# Reading an antibody interface, one substitution at a time

Let's begin with an aspartate. It sits in a loop beside a helical surface, and both chains of our starting antibody reach toward it. The target is a RovC-like DNA-binding domain protein from Alphaproteobacteria, annotated as a type VI secretion system transcription factor. Every structure and binding outcome here is computed rather than measured.

Target sequence: MGQAIQAFLDKPPPGDTLTSYDREHMKLYMRLLDAERDGADWREAVRVLFGLDPDRDPVQCRSIHDAHLARAHWMTEQGYRDLVRESQRKG

Starting antibody variable domains: VH: EVQLVQSGAEVKKPGASVKVSCKASGYTFTHFSLYWVRQAPGQGLEWIGEILPSSGDTNFNEKFKSRATLTVDTSTSTAYLELSSLRSEDTAVYYCARAQSSGYWGQGTLVTVSS VL: DIQMTQSPSSLSASVGDRVTITCKASQNIDEALAWFQQKPGKAPKGLIRSADILLSGVPSRFSGSGSGTDFTLTISSLQPEDFATYYCQQQYGYPFTFGQGTKVEIK

The predicted pose of the binder on its target:
């Protein structure tokens, strides 16, 4: 199981609301942010995190990568607060 | 602090095109999509479309898809809306806003289309 | 497209009144609803995101509720500065459609 690529949409569901897709893809978002912080090229990130070949379809691969990275940045600004709030209420 | 500063008012004749700019500051421009909304005098808000600056990907309201072009210049952190084949009903204030962030709007750009 | 219908189209109320504005979506949008306030000549100002989450700097007399298709904005004690037009917007799917607006006038 360790290296299995989680199923993903071409774009995360949009908007200023935390979604079930977001909850299921938190690890992917964090890994995307880590890759960006470390200066990794988007082609490297897309191969490792999405299991895609950016040399075969660079336009679609970049689209998928950038949409998820943008959603990951929204998670740091807004979405993580909603997730923390939900976790505390369940406790 | 996040700011979106738009270009000045425009007066156009029917059939012309207009290009409105939106200069972003206070955040990493490529991290968030920008969208455009318009408001005709005395009317409600109408969503036009959005662009993600890093990839250039767009989403459009179908009503505008044939006449609207969204572009960015990442070197100047500026987004552009171009609307072609203008008609009098395109007279409106045009706003840019940062997507997925309900509180960040440009000041608006009045575009007047008259013969 | 997801249609958003606000009620009422306009209302008149006195300072101190409790004001309620409703917004209906043509399909389920979960909690993906934002509320905006707009005063004449100004850009819209965000009030609420995700149906019930108040944005920073927005007075606590504003609140939102709802899920699915039926949503409500409430002003618990109307103030003179609340004279404005209010819009809902669904953020569930493209295009991000707005309600037609509700104009709140002070008597």
């Amino acid at each position: 199981m360790g290296q299995a690529i989680q199923a993903f949409l071409d774009k995360p569901p949009p908007g200023d609301t935390l979604t079930s897709y977001d909850r299921e893809h938190m690890k992917l978002y964090m890994r995307l942010l880590d890759a960006e912080r470390d200066g990794a090229d988007w082609r490297e990130a897309v191969r490792v995190l999405f299991g895609l070949d950016p040399d075969r379809d660079p336009v679609q691969c970049r689209s998928i990568h950038d949409a998820h990275l943008a959603r990951a940045h929204w998670m740091t600004e807004q979405g993580y607060r909603d997730l923390v709030r939900e976790s505390q209420r369940k406790g | 602090e996040v700011q979106l500063v738009q270009s000045g008012a425009e007066v156009k004749k029917p059939g012309a095109s207009v290009k409105v700019s939106c200069k972003a500051s206070g955040y990493t421009f490529t991290h968030f999509s920008l969208y455009w909304v318009r408001q005709a005098p005395g009317q409600g808000l109408e969503w036009i479309g959005e662009i993600l600056p890093s990839s250039g990907d767009t989403n459009f309201n179908e009503k505008f898809k044939s006449r609207a072009t969204l572009t960015v210049d990442t070197s100047t952190s500026t987004a552009y809306l171009e609307l072609s084949s203008l008609r009098s009903e395109d007279t409106a204030v045009y706003y840019c806003a940062r997507a997925q962030s309900s509180g960040y709007w440009g000041q608006g750009t009045l575009v007047t289309v008259s013969s | 497209d997801i249609q958003m219908t606000q009620s009422p189209s306009s209302l008149s109320a006195s300072v101190g009144d409790r004001v309620t504005i409703t917004c209906k979506a043509s399909q389920n949008i979960d909690e993906a609803l934002a509320w905006f306030q707009q005063k004449p000549g100004k850009a819209p100002k965000g009030l609420i995101r995700s149906a019930d989450i108040l944005l920073s700097g927005v007075p606590s007399r504003f609140s939102g509720s709802g899920s699915g298709t039926d949503f409500t904005l409430t002003i618990s004690s109307l103030q003179p500065e609340d004279f404005a037009t209010y819009y809902c917007q669904q953020q569930y799917g493209y295009p991000f459609t707005f309600g037609q607006g509700t104009k709140v006038e002070i008597k």

That aspartate is Asp16. Target residues carry no prefix, while H: and L: mark the antibody's heavy and light chains, each numbered sequentially. Every step modifies the working design, our best so far, and is compared with it.

## H:Asp57Ile + L:Tyr92Trp

H:Asp57, in CDR-H2, hydrogen-bonds to Ser63 and rests against it. L:Tyr92, in CDR-L3, grazes Pro14. The pair is worth a look because it severely impairs predicted binding.

No reliable bound arrangement emerges. Isoleucine cannot make that hydrogen bond, but we cannot separate its effect from the tryptophan's.

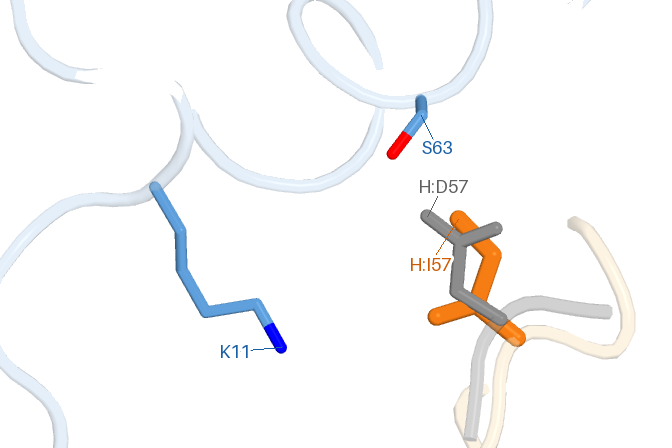
H:Asp57Ile near Lys11 and Ser63, with the old side chain gray, the new one orange and target residues blue. These views use one predicted model apiece and draw its polar contacts as dashes; some don't hold up in repeat predictions, and the text doesn't count them.

## L:Arg49Asn

This framework arginine hydrogen-bonds to Gln78 and the Asp16 backbone, lies against both residues, and forms a salt bridge with Asp82. With asparagine, predicted affinity drops sharply.

The complex becomes uncertain. A short, neutral side chain presumably cannot link the target's loop and helix as arginine does.

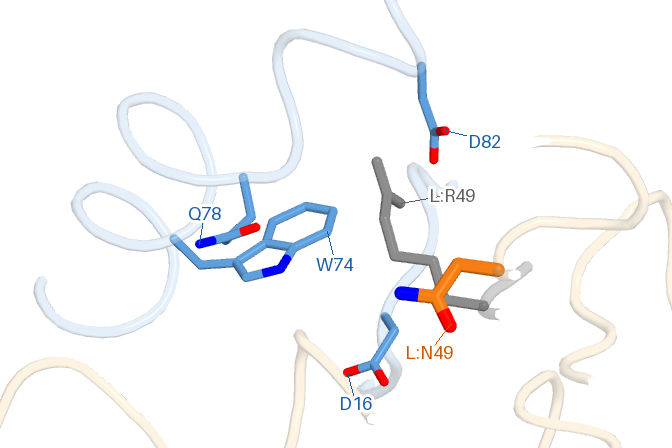
L:Arg49Asn with Asp16, Trp74, Gln78 and Asp82.

## H:Ser55Arg

H:Ser55, in CDR-H2, sits against Asp66 and makes a backbone hydrogen bond to it. With arginine here, the modelled grip is far weaker.

The new side chain lies against Arg62, and H:Asp57 stops packing on Ser63. Like-charge repulsion and added bulk may both disturb this loop.

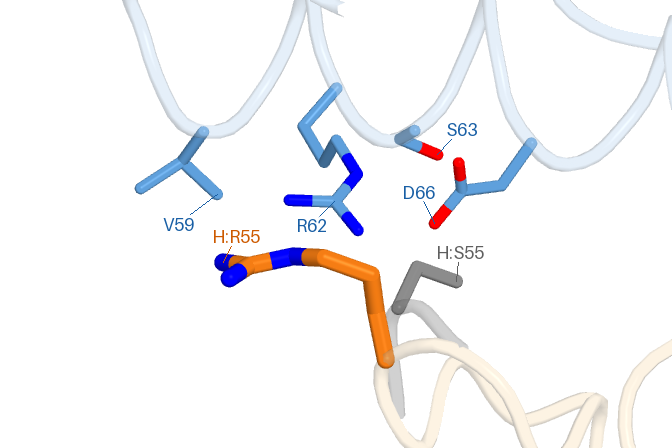
H:Ser55Arg beside Arg62, Ser63 and Asp66.

## H:Asn59Gln

Further along CDR-H2, H:Asn59 just brushes Lys11. The glutamine version is probably tighter than the working design, so we carry it forward.

Glutamine also only brushes Lys11. Elsewhere, H:Ser101 gains a backbone hydrogen bond to Asp16, and L:Arg49 approaches the similarly charged Arg85. The local contacts don't explain the gain.

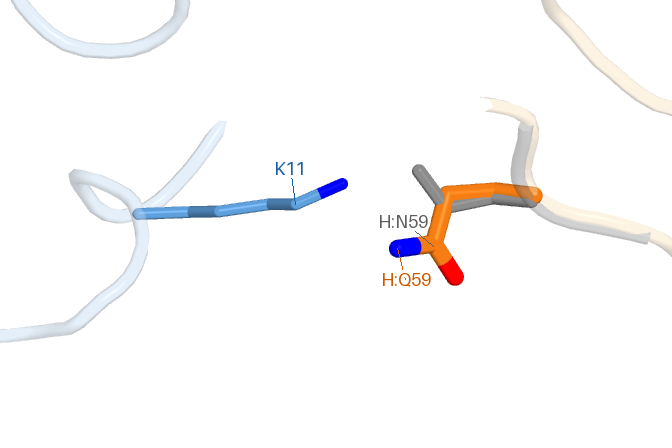
H:Asn59Gln near Lys11.

## H:Gly56Asp

This CDR-H2 glycine has no lasting contact with the target. Aspartate here is predicted to be on par with the working design, so glycine stays.

Aspartate finds no partner either, which may explain the tolerance. H:Ser101's new bond disappears, as does the closeness of L:Arg49 to Arg85.

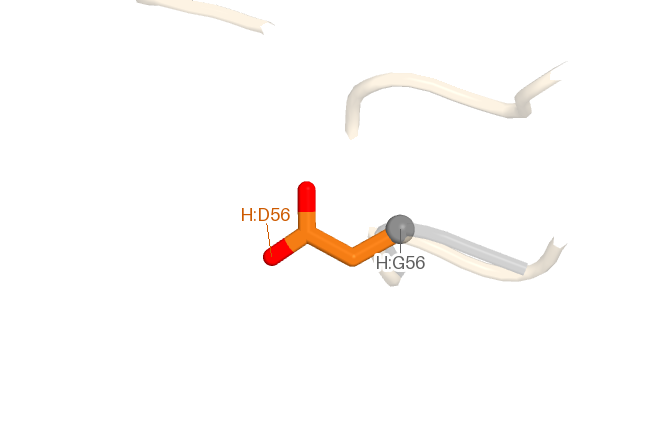
H:Gly56Asp, with no target residue close enough to draw.

## L:Gln91Glu

Now to CDR-L3, where L:Gln91 packs against Gly15 and hydrogen-bonds to the Asp16 backbone. When it becomes glutamate, predicted binding suffers badly.

We get no trustworthy placement. Glutamate keeps the shape, but gives up the amide's hydrogen-bond donor and brings negative charge toward Asp16. Either could account for the loss.

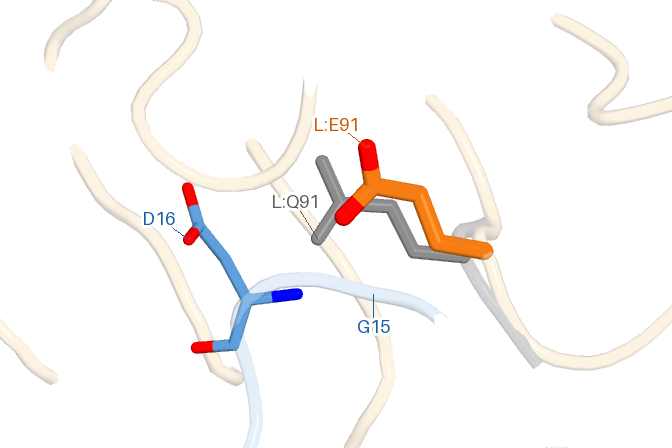
L:Gln91Glu laid onto the earlier design's pose, with Gly15 and Asp16.

## H:Asp57His

We return to the aspartate that hydrogen-bonds to Ser63, this time changing it alone. Histidine deserves attention because it greatly weakens predicted binding.

The ring hardly reaches Ser63, and H:Ser101 loses its bond to Asp16. Together with the isoleucine variant, this suggests that the position suits a compact hydrogen-bond acceptor.

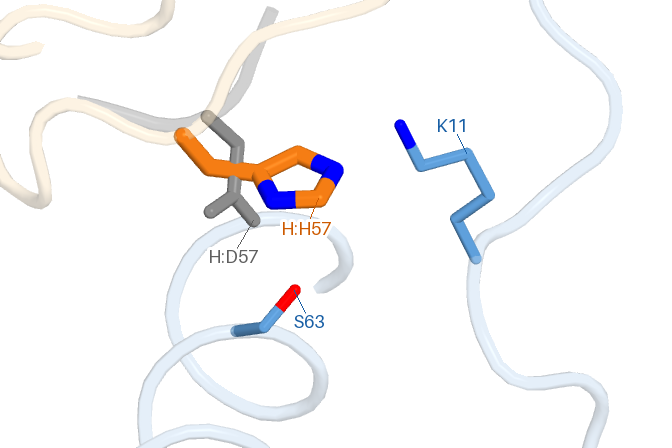
H:Asp57His near Lys11 and Ser63.

## H:Leu52Ile

H:Leu52, in CDR-H2, nestles against Asp66 and Ala70 on a target helix. Swap in its isomer, and computed affinity falls steeply.

The antibody has no dependable position on the target. Both side chains are hydrophobic, so shape is the likely issue: isoleucine branches closer to the backbone.

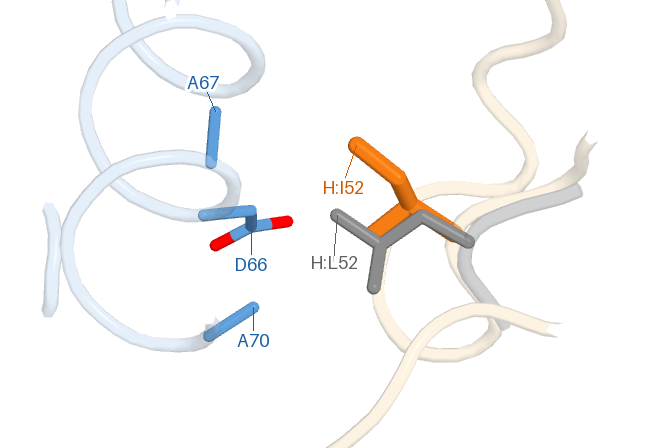
H:Leu52Ile with Asp66, Ala67 and Ala70.

## H:Gln100Leu + H:Ser102His

In CDR-H3, H:Gln100 packs against Gly15 and Trp74, with a backbone hydrogen bond to the latter. H:Ser102 hydrogen-bonds to Asp16 through backbone and side chain. With both replaced, the predicted hold is much weaker.

The binding geometry is unresolved. Histidine may crowd Asp16, though the leucine could also contribute.

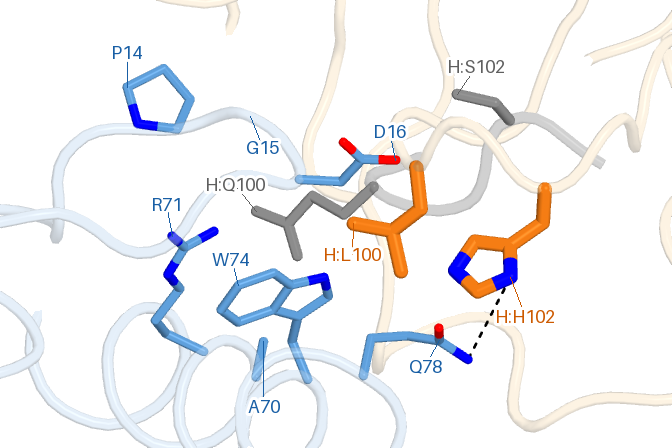
H:Gln100Leu + H:Ser102His among Gly15, Asp16, Arg71 and Trp74.

## H:Ser102Asp

Here only the serine bonded to Asp16 changes. This variant is probably far looser than the working design.

No convincing complex appears. Replacing a hydroxyl with a carboxylate plausibly turns a hydrogen bond into repulsion.

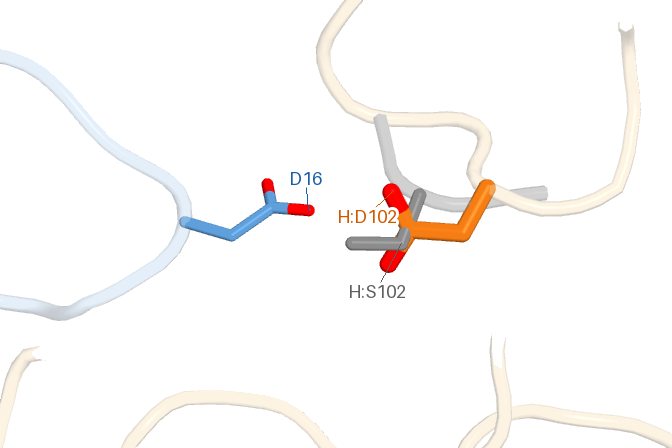
H:Ser102Asp laid onto the earlier design's pose, beside Asp16.

## H:Ser101Lys

Its CDR-H3 neighbour, H:Ser101, makes a backbone hydrogen bond to Asp16. Lysine gives a binder predicted to roughly match the working design, and we keep serine.

Lysine trades that bond for a salt bridge with Glu77, while L:Glu31 loses its backbone bond to Thr17. The gains and losses may cancel.

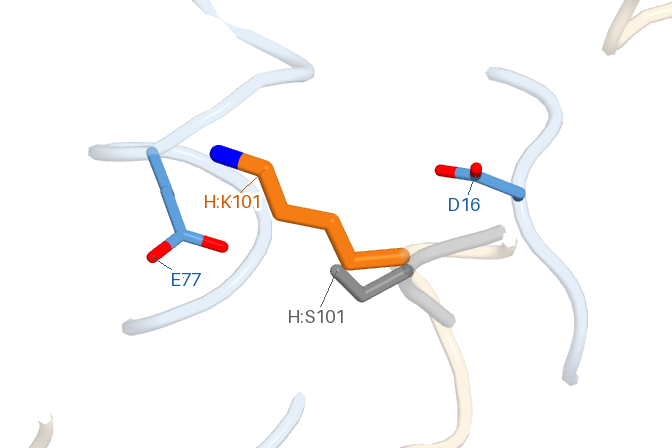
H:Ser101Lys with Asp16 and Glu77.

## H:Phe32Ser

H:Phe32, in CDR-H1, lies against His73, Trp74 and Glu77. When it shrinks to serine, predicted binding improves, and this becomes our working design.

Serine makes no persistent contact. Hydrogen bonds also vanish between H:His31 and Glu36, H:Ser101 and Asp16, and L:Glu31 and Thr17. These losses cannot explain the gain; perhaps the ring was an awkward fit.

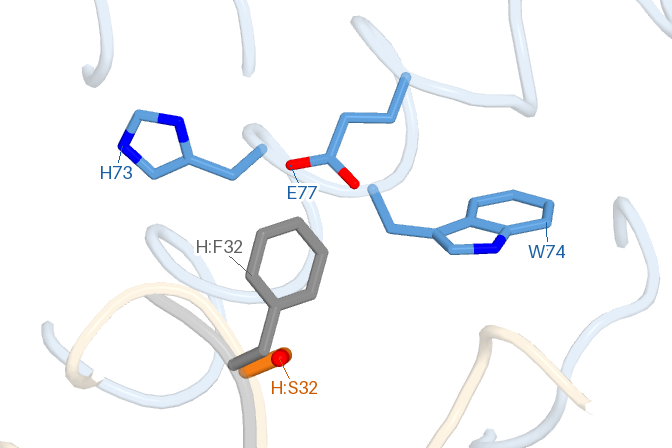
H:Phe32Ser with His73, Trp74 and Glu77.

## H:Ser55Glu + H:Arg98Asn

H:Ser55 still contacts Asp66, and H:Arg98, in CDR-H3, forms a salt bridge with Glu77. This pair merits a look because it markedly impairs predicted binding.

The modelled docking is unreliable. Glutamate adds bulk and negative charge near Asp66, and asparagine cannot form the salt bridge. Either or both could be responsible.

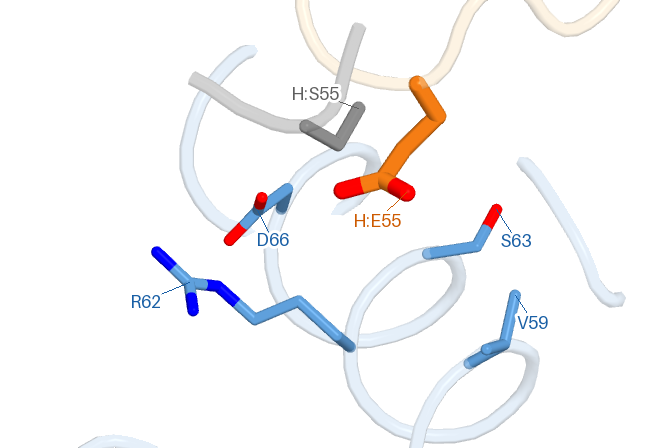
H:Ser55Glu beside Arg62, Ser63 and Asp66.

## H:Gln100Gly

H:Gln100 now packs against Trp74 and hydrogen-bonds to it through the backbone. With glycine, predicted affinity is essentially flat, so glutamine stays.

The packing goes but the backbone bond survives, suggesting that the main chain does the important work here.

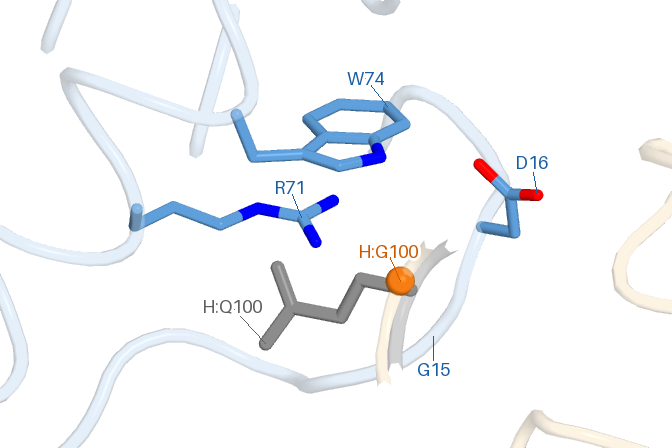
H:Gln100Gly with Gly15, Asp16, Arg71 and Trp74.

## H:Leu52Tyr + L:Gln91Asp

We revisit the leucine against Asp66 and Ala70, and the glutamine bonded to the Asp16 backbone. With both changed, the expected grip is much poorer.

No credible pose results. The pair echoes earlier steps, altering the shape at H:52 and putting an acid near Asp16, but we cannot apportion the loss.

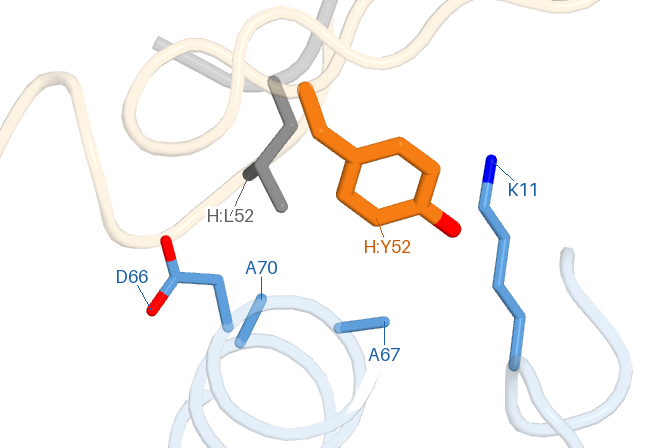
H:Leu52Tyr with Lys11, Asp66, Ala67 and Ala70.

## H:Ser102Thr + L:Leu33His

H:Ser102 now keeps only its side-chain bond to Asp16, and L:Leu33, in CDR-L1, skims Thr17. This combination is probably tighter than the working design, and we adopt it.

Threonine bonds to Asp16 through both backbone and side chain. Histidine still only skims Thr17, but L:Glu31 regains its backbone bond there. Keeping a small hydroxyl at H:102 plausibly suits Asp16, though neither substitution can claim the credit alone.

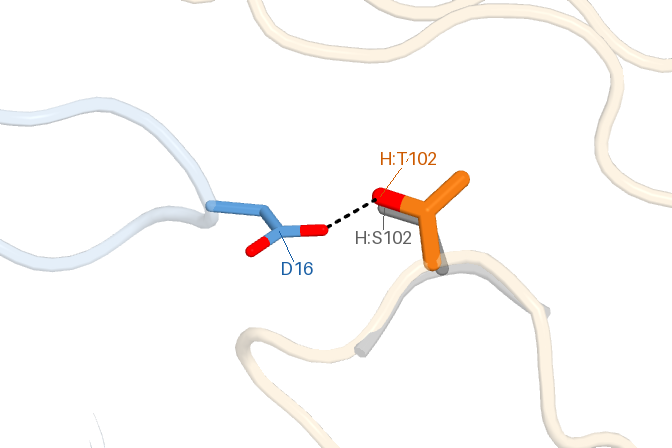
H:Ser102Thr beside Asp16.

## What the target wants

The best design carries H:Phe32Ser + H:Asn59Gln + H:Ser102Thr + L:Leu33His. It is predicted to bind far better than the start, with a confidently modelled interface.

Final sequence: VH: EVQLVQSGAEVKKPGASVKVSCKASGYTFTHSSLYWVRQAPGQGLEWIGEILPSSGDTQFNEKFKSRATLTVDTSTSTAYLELSSLRSEDTAVYYCARAQSTGYWGQGTLVTVSS VL: DIQMTQSPSSLSASVGDRVTITCKASQNIDEAHAWFQQKPGKAPKGLIRSADILLSGVPSRFSGSGSGTDFTLTISSLQPEDFATYYCQQQYGYPFTFGQGTKVEIK

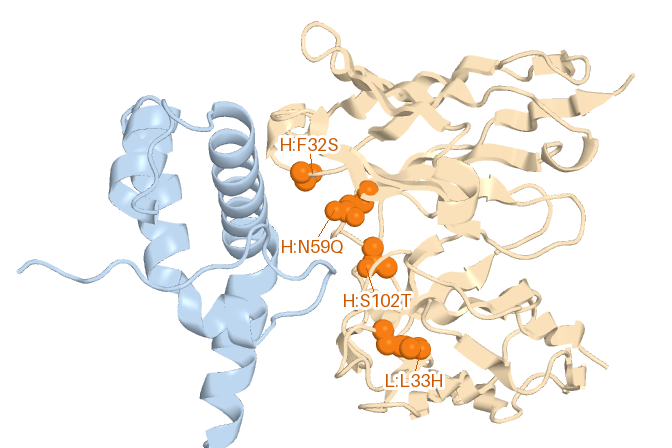
The whole final complex, with the target pale blue, the antibody pale orange and side chains that differ from the start as orange spheres.

Around Asp16, the predictions favor hydrogen-bond donors: a small hydroxyl at H:102, glutamine at L:91, and arginine at L:49, which also reaches Gln78 and Asp82. L:Tyr94 and L:Phe96 provide aromatic packing on nearby Pro14.

Along the helix from Arg62 to Ala70, they favor leucine at H:52, serines at H:54 and H:55, and aspartate at H:57. Further on, the modelled interface retains H:His31 against His73, the backbone of H:100 bonded to Trp74, and H:Arg98 paired with Glu77. Serine is preferred to phenylalanine at H:32, and glutamine to asparagine at H:59, for reasons the contacts leave open.

The predictions argue against acids facing Asp16, a bulky positive residue beside Arg62, shortening L:Arg49, and even a subtle reshaping of H:Leu52.